# Mutating a nanobody against a KTSC domain protein

How does a binder grip a mostly helical surface where small alanines and larger hydrophobic side chains mix with polar amides and an arginine? It must cover the nonpolar parts closely without leaving polar groups stranded. This site belongs to a KTSC domain-containing protein from Hymenobacter, and the binder is a nanobody.

Target sequence: MQRRPVRSTSLKAVGYEAATQTLEIEYRHGGLVRYAGVPAAIHAALLQLPNKALFVEQVLERGYEREQVRG

Starting nanobody: QVQLQESGGGSVQAGGSLTLSCAASGYTSSILVMGWFRQAPGKENEGVAAIIIRTGATTYADSVKGRFTISRDNAKDTVYLRMNSLKPEDTAIYYCASLDRNSTSVEGFDYWGQGTQVTVSS

Computed backbone of the complex, before any changes:
């Protein structure tokens, strides 16, 4: 999955695969997390908001199945 | 199936204050996030502030932290943007937008208001 860099103090990059509705968060500390069943609109909103880490915590962590991929 | 209507824009001297309102109507029970965006001439659309409806958590662009406050009136499906210590750089068209939990859009925020002009003169 190809990830794009984002402006955030804790997040390094965000990836999204629309065909599988899989969203991937790469953290600056090295961690990699996947969220399943994420609609394209949720991914687009994440990219538009000024505090992406808050969106991850308040929306992704509460609404979608999570997999720790790395670290 | 959500309509958003902004109000409260206008002209003010630098250092002044304005409060914008955004009233949501229609099928508002599925709104996940409401936010304010702005677009100045020749610039890209910028997220200014947002509120997560279920939790009340708020976020702000660095350029407005400490000066702007987003809040919500739970009884009225209305969000507000209180803007203090306004600067000429805050001059823009301000848009209210909402994200529906059940959105099928690829564009992100599903519903947008028509925009309200804020002009800050020095």

Every verdict on binding comes from a predicted interface, so structures and outcomes alike are computed, not measured. Numbering is sequential along each chain, not by an antibody scheme. All mutations are in the binder, and each mutant is made from and compared with the running best, initially the starting nanobody.

## T59->Q and F109->D

In CDR2, T59 contacts target P50, N51 and L54 and hydrogen-bonds to the N51 backbone. In CDR3, F109 covers target A45 and L49. What do more polar replacements do?

Result: Predicted binding is far weaker, with no reliable pose. A charge facing nonpolar residues is a plausible cause, though either mutation could contribute.

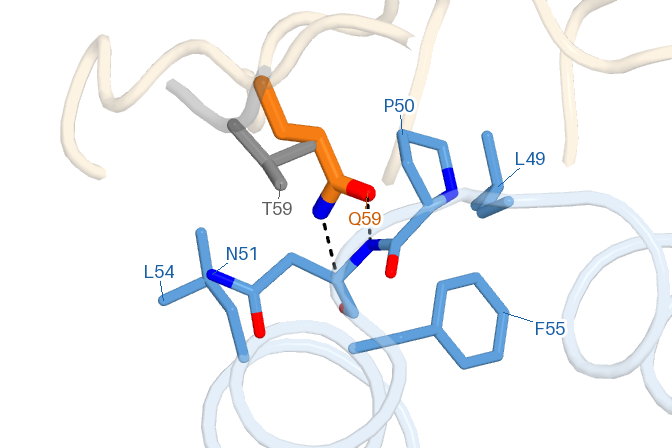
T59->Q near target P50, N51 and L54, with the old side chain gray, the new one orange and target residues blue. Throughout, dashed lines are the polar contacts of just the one model drawn; the discussion ignores those that don't recur across predictions.

## G108->Y and F109->I

G108 grazes target A41, A44, A45 and Q48, while F109 rests on target A45 and L49. Can the aromatic ring move one position earlier?

Result: Predicted affinity falls sharply, and the pose is uncertain. Tyrosine may crowd the helix, and isoleucine may cover less than phenylalanine.

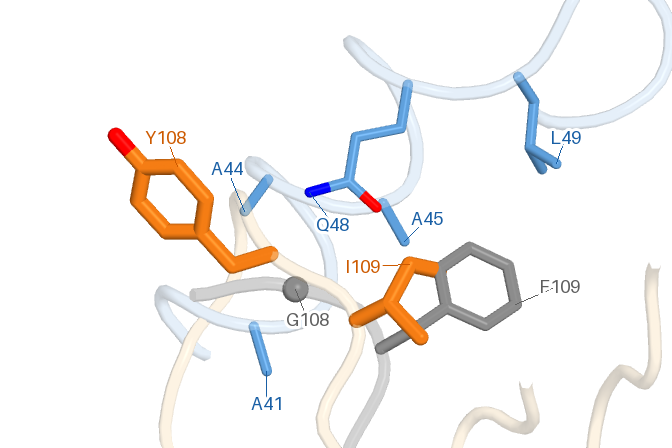
G108->Y and F109->I, overlaid on the earlier pose, near target A45, Q48 and L49.

## S105->F and F109->W

In CDR3, S105 shares a backbone-to-backbone hydrogen bond with target A41, and F109 meets target A45 and L49. How do larger aromatics fare?

Result: The mutant underperforms in silico and has no dependable pose. Extra bulk may unseat the loop.

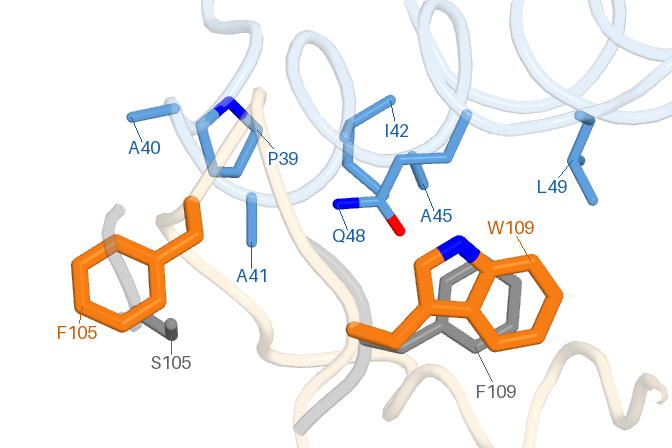
S105->F and F109->W, overlaid on the earlier pose, near target A41, A45 and L49.

## A50->V and A57->V

In CDR2, A50 brushes target L49, and A57 sits against target L54 and Q58. What if both become valine?

Result: Predicted binding is greatly reduced. No clear pose emerges, but branching near the backbone may fit poorly at either position.

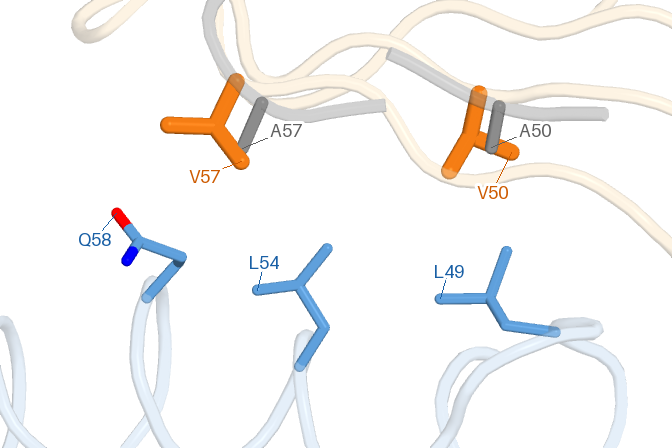
A50->V and A57->V near target L49, L54 and Q58.

## V106->P and E107->S

In CDR3, V106 leans on target A40, and the E107 backbone hydrogen-bonds to target Q48. What do proline and serine change?

Result: Predicted affinity rises, and this becomes the running best. P106 lightly touches target A40 and A44, while S107 keeps the bond. The contacts do not explain the gain, though proline may steady the loop.

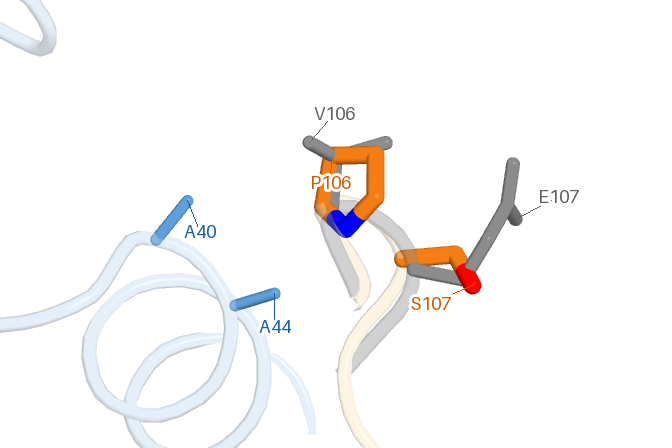
V106->P and E107->S near target A40 and A44.

## T59->L and G108->I

T59 now rests on target L54, and G108 skims target A41, A44, A45 and Q48. Do hydrophobic side chains suit these positions?

Result: Predicted binding is much weaker, and the pose is unresolved. Crowding at 108 or loss of the threonine hydroxyl could be responsible.

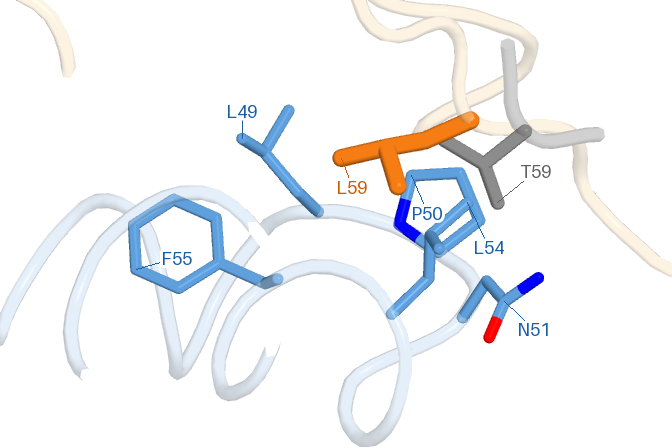
T59->L near target P50, N51 and L54.

## A50->W, S103->L and S105->I

A50 grazes target L49. In CDR3, S103 brushes target P39 and A41, and S105 bonds to the latter's backbone. What do three larger residues do?

Result: Predicted affinity falls steeply. With no trustworthy pose, the loss cannot be traced to one mutation.

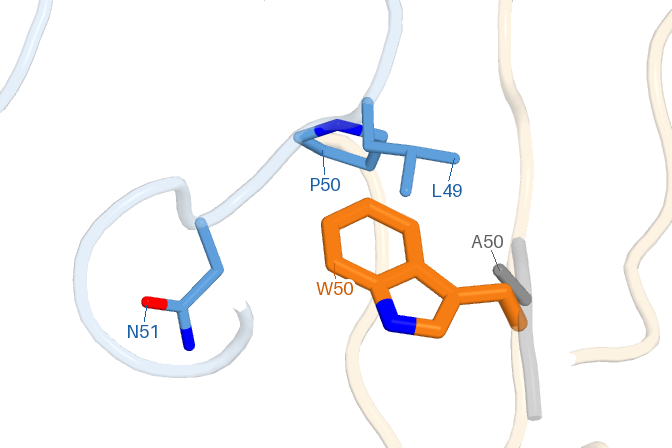
A50->W near target L49, P50 and N51.

## A57->L and G108->T

A57 contacts target L54 and Q58, while G108 lies lightly against the helix around target A44. What happens when both grow?

Result: The mutant underperforms heavily in silico, without a reliable pose. One or both positions may lack room.

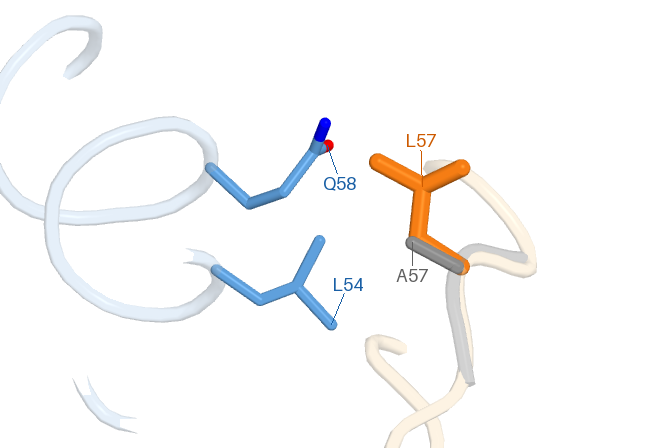
A57->L, overlaid on the earlier pose, near target L54 and Q58.

## T58->P, P106->I and S107->E

T58 in CDR2 grazes target L54, P106 brushes target A40 and A44, and the S107 backbone bonds to target Q48. What if proline switches loops and glutamate returns?

Result: Predicted binding is sharply reduced, leaving the pose in doubt. Proline may distort CDR2, and the earlier CDR3 gain may be undone.

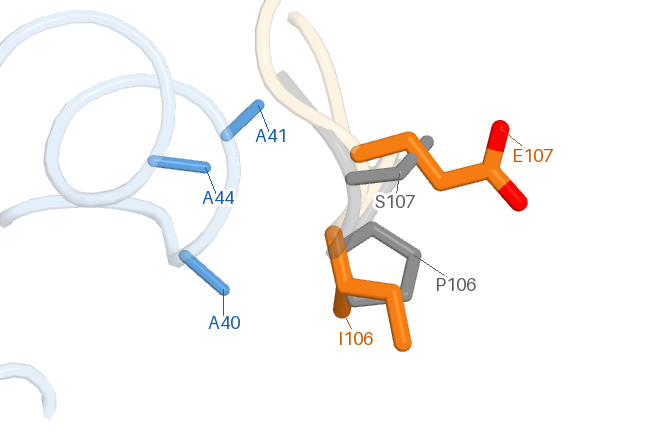
P106->I and S107->E near target A40, A41 and A44.

## S103->T and G108->L

S103 lightly meets target P39 and A41, as G108 does target A41, A44, A45 and Q48. Can added carbon build on these contacts?

Result: Predicted binding is far weaker, with no settled pose. Every mutant replacing G108 so far fares similarly, suggesting tight space or a backbone shape that needs glycine.

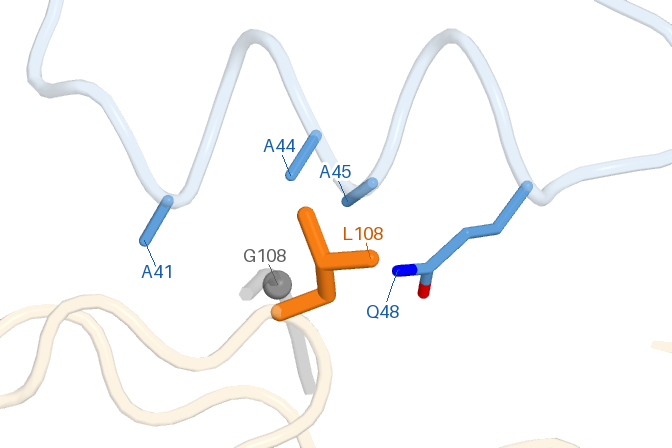
G108->L, overlaid on the earlier pose, near target A41, A44, A45 and Q48.

## V33->I, R54->S and T55->V

V33 in CDR1 grazes target F55. In CDR2, R54 lies near the similarly positive target R62, while T55 contacts target Q58 and R62, hydrogen-bonding to the former. How does this combination fare?

Result: Predicted affinity falls. I33 reaches target L49, but S54 has no stable contact and V55 only brushes target Q58. T59 also leaves target L54, and S105 loses its backbone bond. These losses probably outweigh any relief from repulsion.

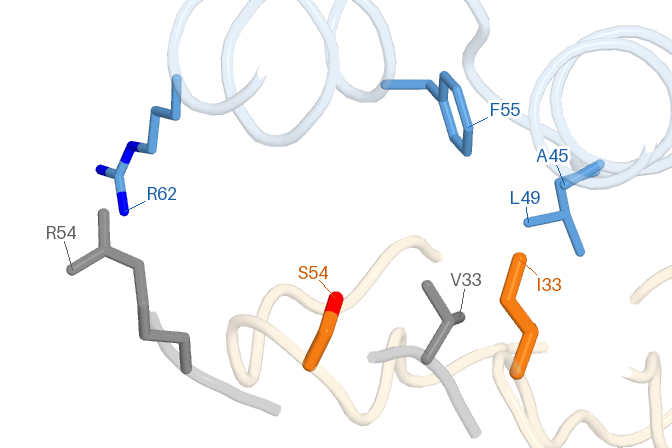
V33->I and R54->S near target L49, F55 and R62.

## M34->V and S103->V

M34 in CDR1 has no lasting target contact, and S103 skims target P39 and A41. What do two valines change?

Result: Predicted binding is reduced. The contacts are essentially the same and do not explain why.

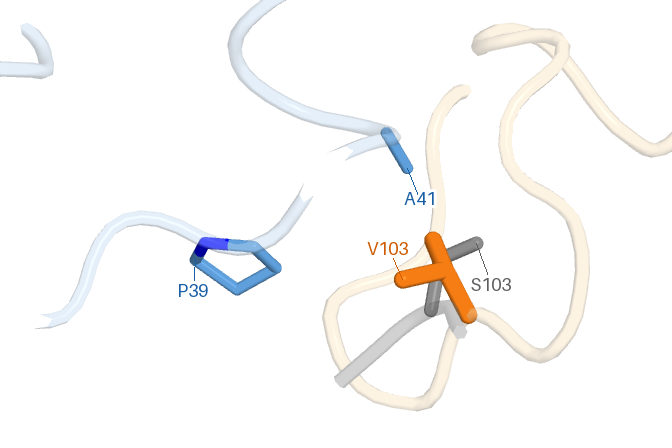
S103->V near target P39 and A41.

## R54->E and S105->N

R54 faces target R62, and S105 bonds to the backbone of target A41. What follows from reversing the charge and adding an amide?

Result: Predicted binding is stronger, making this the running best. E54 forms a salt bridge with target R62, while N105 loses the backbone bond and only grazes target A40 and A41. Turning repulsion into attraction is the likely reason, although neither mutation is tested alone.

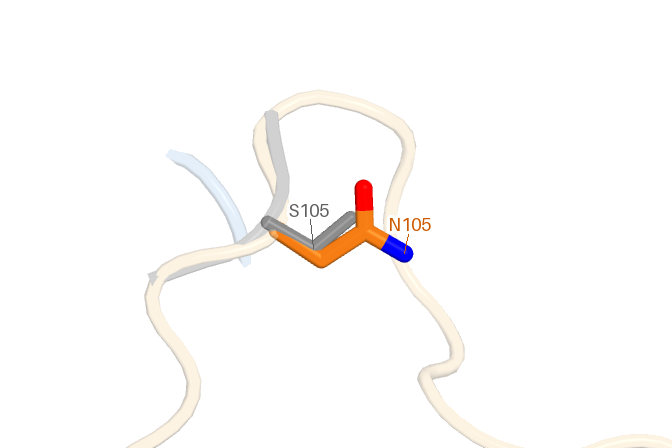
S105->N, with no target residue close enough to draw.

## E54->Q and T59->Y

E54 pairs with target R62. T59 contacts target P50, N51 and L54 and bonds to the N51 backbone. How do glutamine and tyrosine compare?

Result: Predicted affinity falls a long way, and no firm pose emerges. Glutamine cannot form the salt bridge, and tyrosine may be too large.

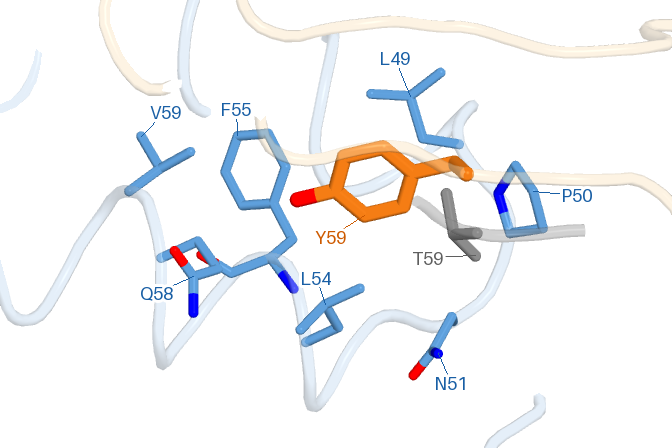
T59->Y near target P50, N51 and L54.

## A50->W, I53->M and T58->K

In CDR2, A50 brushes target L49, I53 makes no stable contact, and T58 grazes target L54. What do longer side chains bring?

Result: The mutant outperforms in silico and becomes the running best. W50 lies against target L49, P50, L54 and F55 and hydrogen-bonds to the P50 backbone, while M53 and K58 add no contacts. Framework residues F37 and A61 reach target L49 and P50 respectively, and T59 gains a bond to target N51, though I52 and T55 lose some packing.

Covering this hydrophobic patch plausibly helps. The earlier loss with A50->W may therefore reflect its CDR3 companions or the different background.

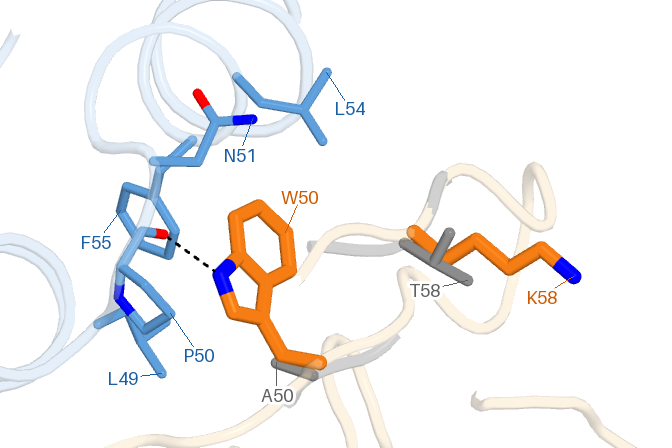
A50->W and T58->K near target L49, P50, L54 and F55.

## W50->M and G108->V

W50 covers target L49, P50, L54 and F55, and G108 skims the helix around target A44. Can methionine and valine stand in?

Result: Predicted binding is greatly reduced, with an uncertain pose. Losing the broad ring and crowding the helix may both matter.

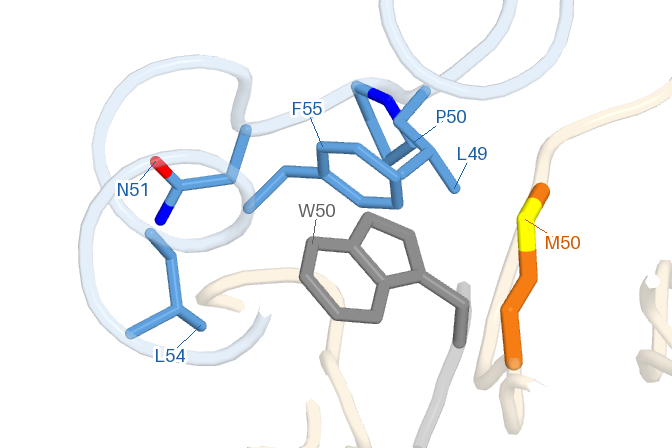
W50->M near target L49, P50, L54 and F55.

## W50->Y and T59->S

W50 covers that same patch, while T59 contacts target N51 and L54 and bonds to the former. What do smaller relatives do?

Result: Predicted binding is weaker. Y50 keeps the patch and bonds to the backbones of target P50, N51 and F55, and T55 regains target R62. S59 holds target N51 but loses target L54. Reduced nonpolar coverage may outweigh the added hydrogen bonds.

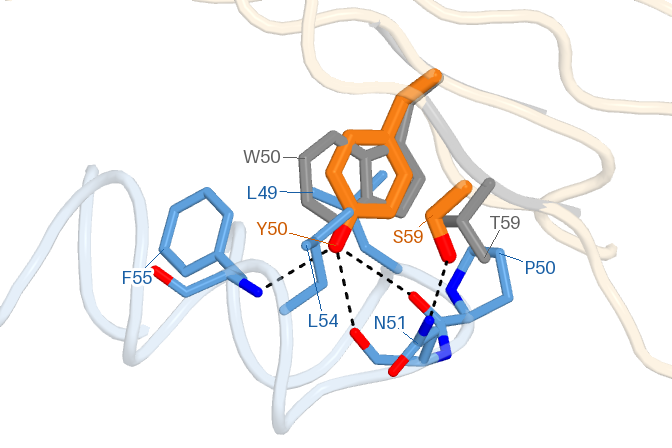
W50->Y and T59->S near target P50, N51, L54 and F55.

## The final design and what the target wants

The overall best carries A50->W, I53->M, R54->E, T58->K, S105->N, V106->P and E107->S. Its predicted binding is far stronger than the starting nanobody's, and its interface is modelled with confidence.

Final nanobody: QVQLQESGGGSVQAGGSLTLSCAASGYTSSILVMGWFRQAPGKENEGVAWIIMETGAKTYADSVKGRFTISRDNAKDTVYLRMNSLKPEDTAIYYCASLDRNSTNPSGFDYWGQGTQVTVSS

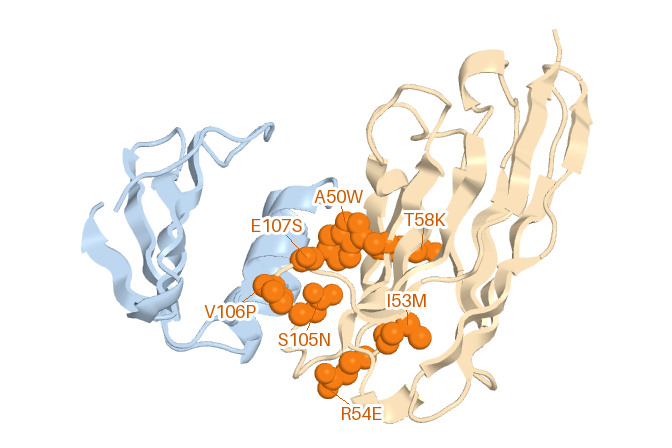
The final complex, with the target pale blue, the binder pale orange and side chains that differ from the start as orange spheres.

Because mutations always come in groups, preferences at single positions are inferences. The predictions favor aromatic cover for the nonpolar surface: binder W50 over target L49, P50, L54 and F55, and binder F109 over target A45 and L49. Around this core, they favor a negative charge at binder position 54 opposite target R62, and threonines at 55 and 59 to hydrogen-bond with target Q58 and N51.

In CDR3, they favor proline, serine and glycine at 106 to 108, with the backbone bonding to target Q48. They disfavor mutants that enlarge binder G108 or A57, replace T59 or F109, or put bulky hydrophobic residues at 105. Bulk appears to suit the hydrophobic patch, while small residues suit places where the binder already lies close to a helix.